A tryptophan on a β-strand, set between a glycine and a glutamate, marks this site on the YbjN domain-containing protein from Vogesella. The binder is a 120-residue nanobody (VHH). All structures and binding effects here are computed; none comes from a laboratory measurement.

Target sequence: MKQHLLAALAGFALLAPLAQAADTLVDAGNPKALYELARGFGSAELGTSEKGNPKIKGRMEGMGYTIFFLQCENGKKCRDVQFSAGWEGYDINQAQINDWNRRKNYSKAYLDEVNDPILEMDVVMNPGISTAAFERAFNLWKLALKDFRKQVLKVED

Starting nanobody: QVQLQESGGGLVQPGGSLRLSCAASGSTYGINKMGWYRQAPGKQREQVATITKGGSTNYADSVKGRFTISRDNAKNTVYLQMNSLKPEDTAVYYCNAKPSEGGQILGSSWGQGTQVTVSS

Backbone model:
């Protein structure tokens, strides 16, 4: 009688989900895998930069963005990525940029050489991160885009 | 991918004139803003002049009244007419183009540069 209860608990332990530590790893050396993940957040197109590196051009929340692949070897074996978006036709000053950078985690903003606002978010991926971690990066990027448009560019949803 | 080809640089005496040309090709998107930038040895690259597709211009203070930027939208070509040249205008001049869509920048491309030398 008491041994049957212990066996039931052991049987329950065997049915307990083992730590699902086997989240599939993704890295920047596989642009197609990252492209397929981007398609889950909106439209995406896999292409090549002027330097011959992979890039992904995407849209989410009615806004365009690009994923640049970083630290590549002849367009391959890229280590990391950078999400990027830029706008023209806005009158944004350094104080607004500094205020954003002081208040927000994960992203950075700056004015480029022609005073256009740029929003970026780097993702360290080498030697691989879980798919879930990269999906979280997409969600953080989505929020950064939405907040930047509303709070800095002053464009309503 | 946007390709940019500059031309028109050279050696000129102070007070002389040059006309720079930059043709953009290979863009599947409109190019709203084009411009000229320059870099003298040991200095940072600086804006000289920009022009939008609609004709709005912006000039560095150091070139106002001497330089004129213009554009042929049908050819995606930007020009810089440089008059009353001074030794301080000596630099490599670079063309920049930014494909854009709906007010969002889709890229930024630079030419290889053209040398302008103003010397007596």
């Amino acid at each position: 009688m008491k041994q049957h209860l212990l066996a039931a608990l052991a049987g329950f332990a065997l049915l307990a989900p083992l730590a699902q530590a086997a989240d599939t790893l993704v890295d920047a050396g596989n642009p197609k895998a990252l492209y397929e993940l981007a398609r889950g957040f909106g439209s995406a197109e896999l292409g090549t930069s002027e330097k011959g590196n992979p890039k992904i051009k995407g849209r989410m929340e009615g806004m365009g963005y690009t994923i640049f692949f970083l630290q590549c070897e002849n367009g391959k074996k890229c280590r990391d990525v950078q999400f990027s978006a830029g706008w023209e036709g806005y009158d944004i000053n350094q104080a607004q940029i500094n205020d954003w950078n002081r208040r927000k985690n994960y992203s950075k903003a700056y004015l480029d050489e022609v005073n256009d606002p740029i929003l970026e978010m780097d993702v360290v991926m080498n030697p691989g991160i879980s798919t879930a971690a990269f999906e979280r990066a997409f969600n953080l990027w989505k929020l950064a885009l939405k907040d930047f448009r509303k709070q800095v560019l002053k464009v309503e949803d | 991918q946007v390709q940019l080809q500059e031309s028109g640089g050279g050696l000129v005496q102070p007070g002389g004139s040059l006309r720079l040309s930059c043709a953009a090709s290979g863009s599947t998107y409109g190019i709203n803003k084009m411009g000229w930038y320059r870099q003298a040895p040991g200095k940072q690259r600086e804006q000289v002049a920009t022009i939008t597709k609609g004709g709005s211009t912006n000039y560095a203070d150091s070139v106002k009244g001497r330089f004129t930027i213009s554009r042929d939208n049908a050819k995606n070509t930007v020009y810089l007419q440089m008059n009353s040249l001074k030794p301080e205008d000596t630099a490599v001049y670079y063309c920049n183009a930014k494909p854009s869509e709906g007010g969002q920048i889709l890229g930024s491309s630079w030419g290889q540069g053209t040398q302008v030398t103003v010397s007596s």

Numbering runs sequentially along each chain, with no antibody scheme. Each design is made from the current lead and compared with it. The first lead is the starting nanobody, which the model cannot place on the target with confidence.

## Design 1: G103I

G103I puts a branched hydrophobic side chain on the binder's CDR3 residue Gly103, whose contacts are unknown. The model expects binding to fall. The placement stays uncertain, so no contact explains the loss, and the replacement is dropped.

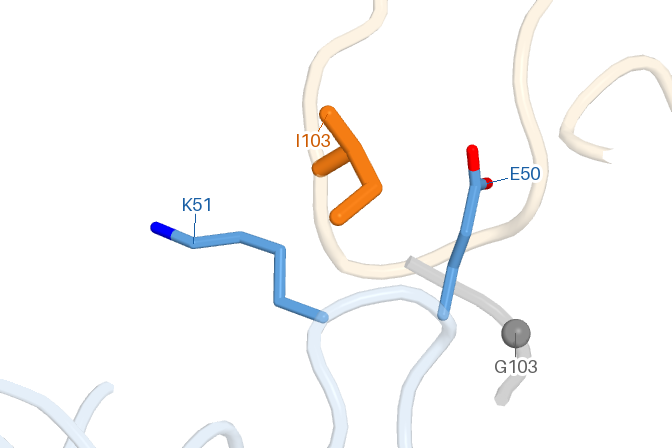
G103I near target Glu50 and Lys51 (blue), with the old binder laid onto the new pose, the old residue gray and the new orange. Throughout, dashed lines are the polar contacts of just the one model drawn; the text counts only contacts that most of the models share.

## Design 2: G103K

G103K gives the same glycine a long, positively charged side chain. The predicted classification is affinity-neutral, and the lead is unchanged. No reliable pose emerges, but glycine is apparently not the only residue tolerated here.

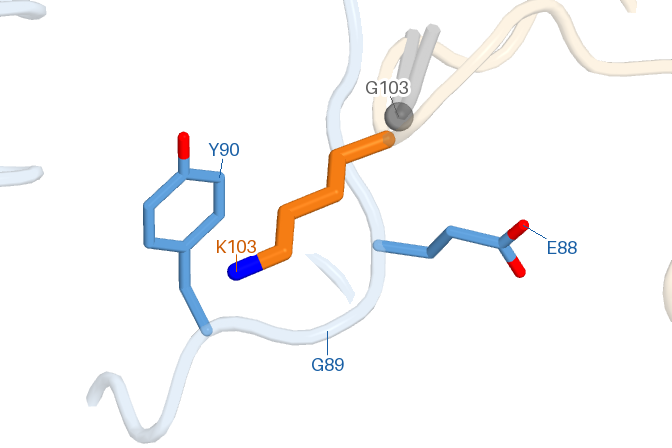
G103K with target Glu88, Gly89 and Tyr90.

## Design 3: Q104L

Q104L exchanges the amide of CDR3 Gln104, which has no assignable partner, for a hydrocarbon. Set against the current lead, the variant is a weaker predicted binder and is discarded. The polar group may matter, though the complex is too uncertain to show how.

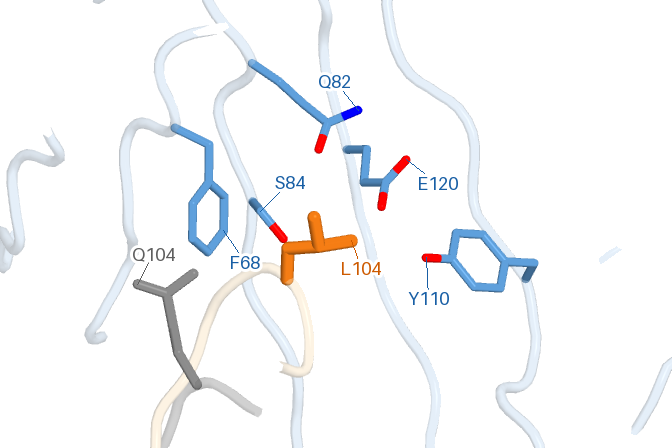
Q104L near target Phe68, Tyr110 and Glu120, with the old binder overlaid on the new pose.

## Design 4: Q104S

Q104S keeps that position polar but shortens it. Under this replacement, the interface is expected to weaken. The pose is again unresolved. Since leucine and serine both lose, glutamine may offer a useful combination of reach and polarity, and it stays.

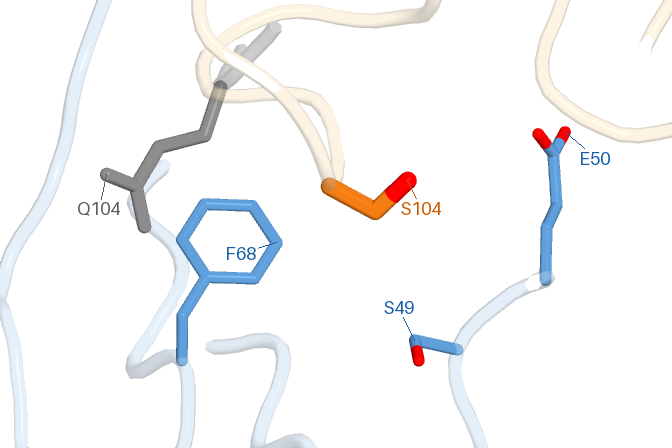
Q104S near target Ser49, Glu50 and Phe68, with the old binder overlaid.

## Design 5: N32Y

N32Y places a large aromatic ring at CDR1 Asn32, whose partners are also undefined. The model expects binding to drop, so asparagine remains. The ring may be too bulky, but there is no dependable structure to check this against.

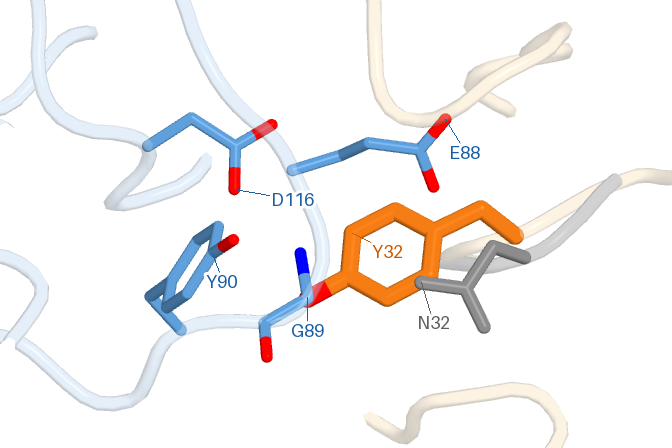
N32Y near target Glu88, Tyr90 and Asp116, with the old binder overlaid.

## Design 6: K98R and S100N

K98R and S100N alter CDR3 Lys98 and Ser100, neither with established contacts. The pair is classed as affinity-reducing in the prediction and is not kept. With the placement still unsettled, this design alone cannot assign the loss to either replacement.

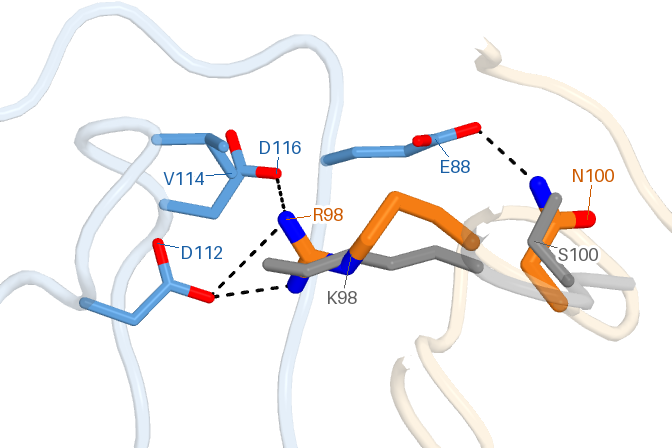
K98R and S100N with target Glu88, Asp112, Val114 and Asp116.

## Design 7: S100H and S108T

S100H and S108T enlarge two CDR3 serines whose surroundings are unknown. The variant is modelled as a weaker binder than the current lead, which stands. Extra bulk at either position could be responsible, but no trustworthy contacts are available.

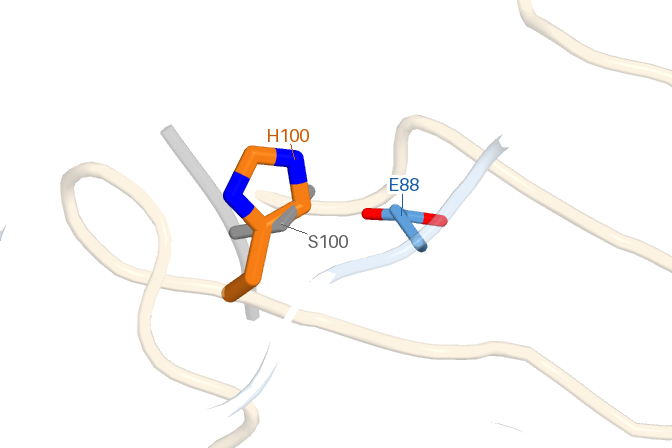
S100H with target Glu88.

## Design 8: K98R

K98R now comes alone, keeping the positive charge of binder Lys98, which has no defined partner. The interface is predicted to become stronger, and this design becomes the lead.

The nanobody now takes a confident position, with its Arg98 forming salt bridges to target Asp112 and Asp116 and resting against target Val114. Arginine's broad guanidinium group probably spans neighbouring carboxylates better than lysine's amine can. The result also points to S100N as the liability in design 6.

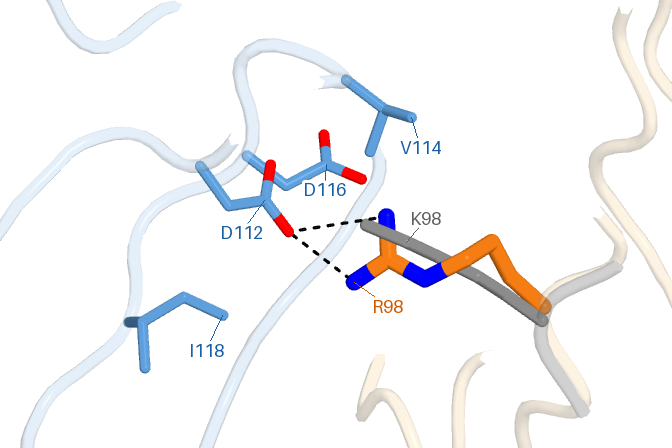
K98R with target Asp112, Val114, Asp116 and Ile118.

## Design 9: N58W

N58W installs an indole at CDR2 Asn58, which has no lasting contact with the target. The model expects binding to fall, and the replacement is dropped. The pose becomes uncertain again, suggesting that this lead does not readily accommodate the ring.

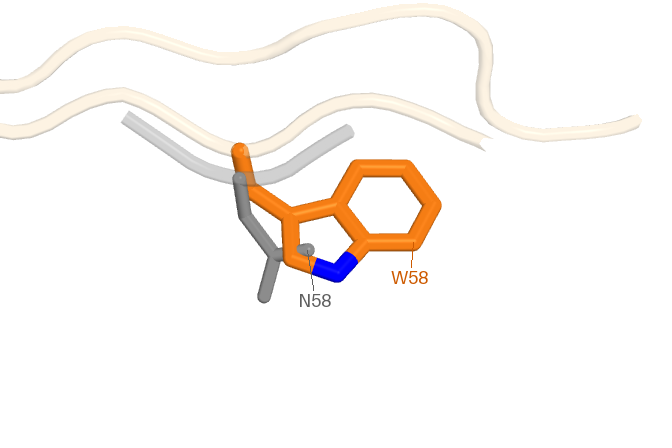
N58W, with no target residue near enough to draw.

## Design 10: S108G

S108G removes the side chain of CDR3 Ser108, which has no regular partner on the target. The computed classification is affinity-enhancing, and the replacement is carried forward.

Gly108 makes no steady contact either, but binder Ile105 now lies against target Glu88. The effect appears indirect: glycine's backbone freedom may let the loop settle closer.

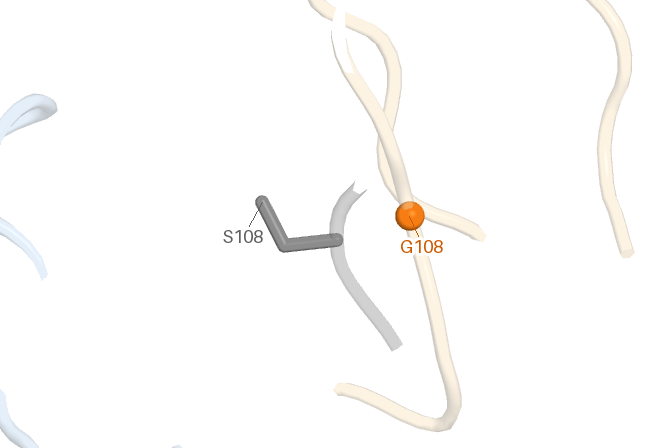
S108G, with no target residue in drawing range.

## Design 11: I105V

I105V trims one carbon from CDR3 Ile105. The isoleucine shares a backbone hydrogen bond with target Gly86 and nestles against target Gly86, Trp87, Glu88 and Asp116. Set against the current lead, the variant is a far weaker predicted binder.

The model can no longer place the nanobody reliably. Valine has the same backbone groups, so isoleucine's fuller side chain is probably what holds this segment against the target strand. Ile105 stays.

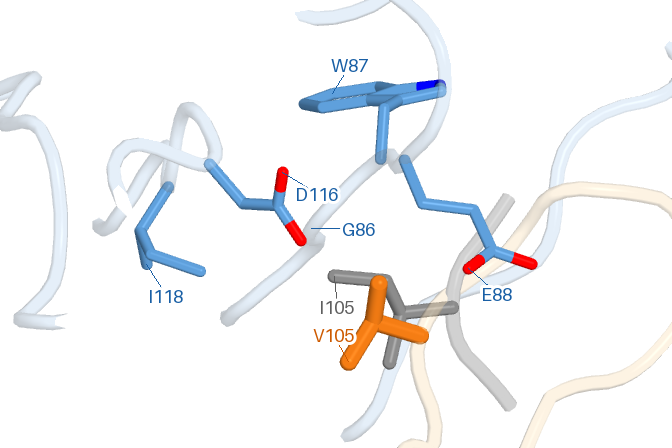
I105V with target Gly86, Trp87, Glu88, Asp116 and Ile118.

## Design 12: K33R and E101S

K33R changes CDR1 Lys33, which forms a salt bridge with target Asp116, while E101S changes CDR3 Glu101, which has no persistent contact. Under the pair, the interface is expected to strengthen, and both enter the lead.

Binder Arg33 bridges to target Glu88 as well as Asp116, and Ser101 remains unengaged. Binder Arg98 shifts its packing from target Val114 to Glu88, and framework Arg45 loses its salt bridge and packing with target Glu113. Arginine's reach and the removal of a negative charge could each suit this acidic surface, but their contributions cannot be separated.

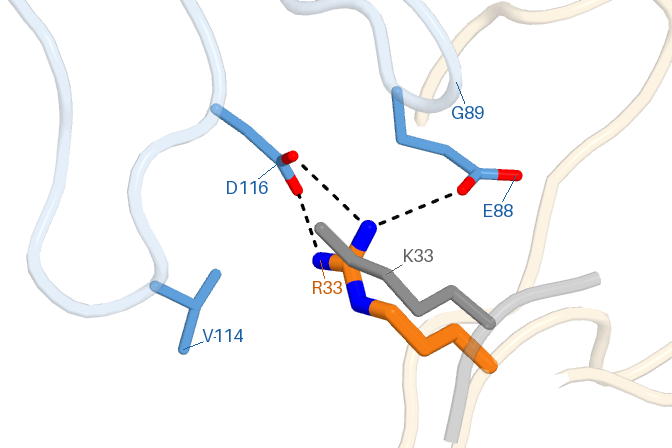
K33R with target Glu88, Gly89, Val114 and Asp116.

## Design 13: G30S, T50S and N58W

G30S in CDR1 comes with T50S and N58W in CDR2. None of the old residues consistently touches the target. The model expects binding to decline, so the lead stands.

Binder Trp58 lies against target Glu113 and Val114 and hydrogen-bonds to the Glu113 backbone. Binder Ser50 grazes Val114, while Ser30 finds no partner. The binder's Arg33 trades its salt bridges to target Glu88 and Asp116 for contact with Val114, and its Arg98 gains a bridge to Glu88. Binder Trp110 takes over from Gln1 against target Glu50. The new contacts may not repay the lost ones.

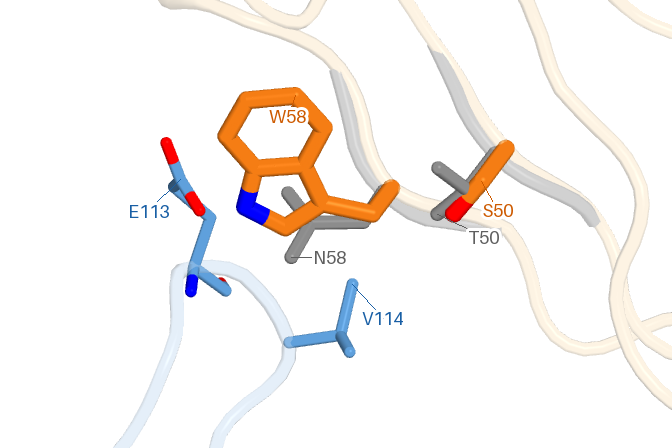
N58W and T50S with target Glu113 and Val114, the old binder overlaid.

## Design 14: N58W

N58W is applied alone to the current lead, where Asn58 still has no stable partner. The prediction classes it as strongly affinity-reducing, and it is set aside.

Trp58 meets target Glu113 and Val114 as in design 13, with the same rearrangement elsewhere, including the loss of binder Arg33's salt bridges. A side chain can thus gain attractive contacts while the design as a whole suffers, perhaps because the rest of this binder fits the shifted arrangement poorly.

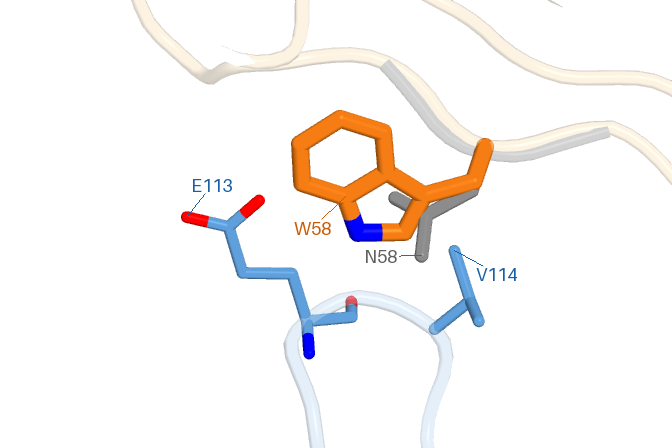
N58W with target Glu113 and Val114, the old binder overlaid.

## Design 15: G30S

G30S alone adds a small polar side chain to binder Gly30, which does not engage the target. The variant is predicted to be an equivalent binder and is not adopted. Ser30 gains no contact, so it probably contributes little to the loss in design 13.

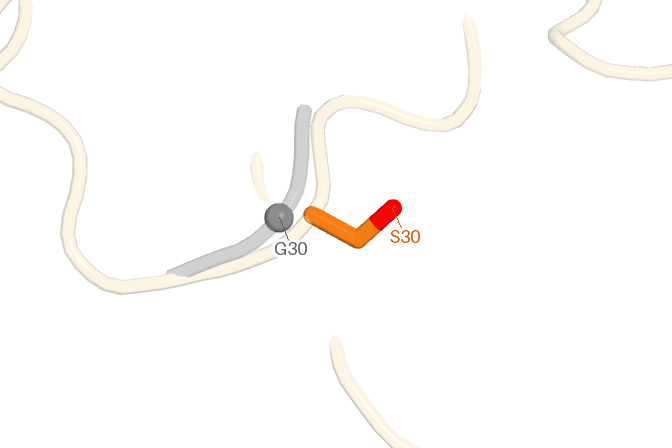
G30S, with no target residue close enough to show.

## Design 16: T50S

T50S alone removes a methyl group from binder Thr50, which lacks a steady target contact. The modelled interface becomes weaker, and the lead is unchanged.

Ser50 brushes target Val114. Binder Arg33 moves against Val114 and loses its bridge to target Glu88, while binder Tyr37 and Gln1 part from target Val114 and Glu50, respectively. In this background, the methyl may help position neighbouring side chains.

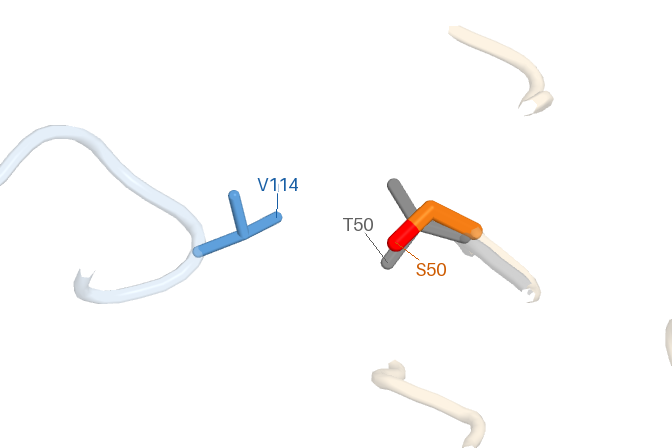
T50S with target Val114, the old binder overlaid.

## Design 17: R98N

R98N puts a short, neutral amide in place of binder Arg98, which bridges to target Asp112 and Asp116 and leans on Glu88. The model expects binding to fall sharply, and no reliable pose survives. Asparagine presumably lacks both the charge and the reach to hold the aspartates. Arg98 stays.

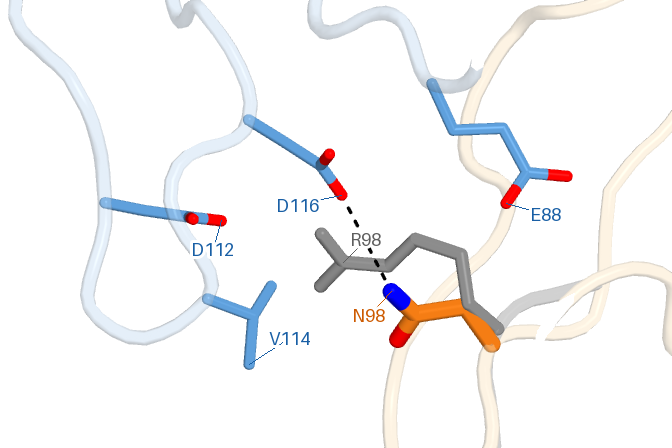
R98N with target Glu88, Asp112, Val114 and Asp116.

## Design 18: T50S, N58W and G108S

T50S and N58W are combined with G108S, which restores the starting CDR3 serine. None of the outgoing residues has a lasting target contact. The predicted classification is affinity-enhancing, and all three replacements are kept.

Binder Trp58 again covers target Glu113 and Val114 and bonds to the Glu113 backbone. Ser50 just reaches Val114, and Ser108 has no partner. Framework Gln47 gains a hydrogen bond to target Glu113, and binder Arg98 a salt bridge to target Glu88. Binder Arg33 again gives up its bridges for Val114, and Gln1 leaves target Glu50.

Losing the Arg33 bridges therefore cannot fully explain the earlier setbacks. This design differs from design 13 only at positions 30 and 108, and G30S alone is neutral, so Ser108 may help the loop suit the arrangement that accompanies Trp58. The contacts do not show how.

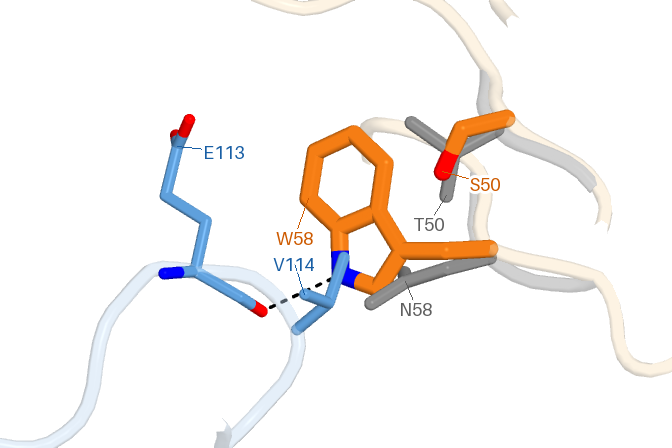
N58W and T50S with target Glu113 and Val114, the old binder laid onto the new pose.

## The resulting nanobody

Design 18 is the best overall, carrying K33R, T50S, N58W, K98R and E101S. Its predicted binding is far better than that of the starting nanobody, and its interface is modelled with moderate confidence.

Final sequence: QVQLQESGGGLVQPGGSLRLSCAASGSTYGINRMGWYRQAPGKQREQVASITKGGSTWYADSVKGRFTISRDNAKNTVYLQMNSLKPEDTAVYYCNARPSSGGQILGSSWGQGTQVTVSS

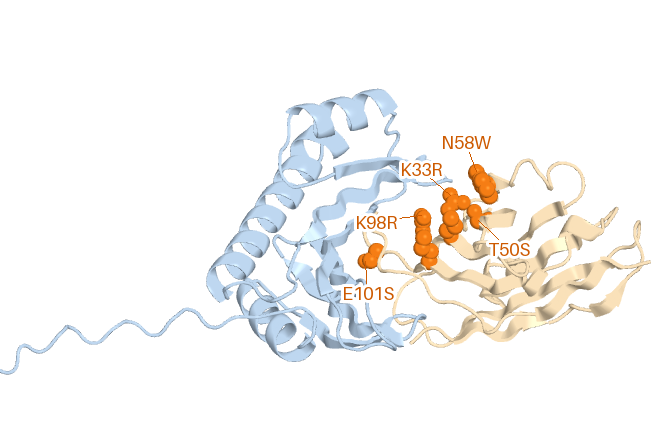
The final complex, with the target pale blue, the binder pale orange and side chains that differ from the start as orange spheres.

## What this target wants

The predictions favor a binder whose CDR3 meets the target's acidic cluster with arginine and pairs with its strand. Binder Arg98 bridges to target Glu88, Asp112 and Asp116; lysine does worse there, and asparagine far worse. Binder Gly103 and Ile105 bond backbone to backbone with target Glu88 and Gly86, respectively, and position 105 appears to need isoleucine's bulk against target Trp87. Binder Gln104 lies along target Met63, Gly64 and Trp87 and bonds to the Gly64 backbone, consistent with a preference for a long polar side chain.

Compact polar residues appear to suit binder positions 32 and 100, where asparagine and serine hydrogen-bond to target Glu88. Further support comes from the binder's Leu106 backbone at target Lys57 and its Trp110 at target Glu50. Binder Arg33, Gln47 and Trp58 engage the target's Glu113–Val114 loop, but among these designs Trp58 is favored only alongside both Ser50 and Ser108.

The predictions argue against shortening Ile105 or giving up Arg98 and, with less structural support, against G103I, Q104L, Q104S, N32Y and S100N. They also favor judging positions 50, 58 and 108 together, since replacements that lower predicted binding separately can raise it in combination.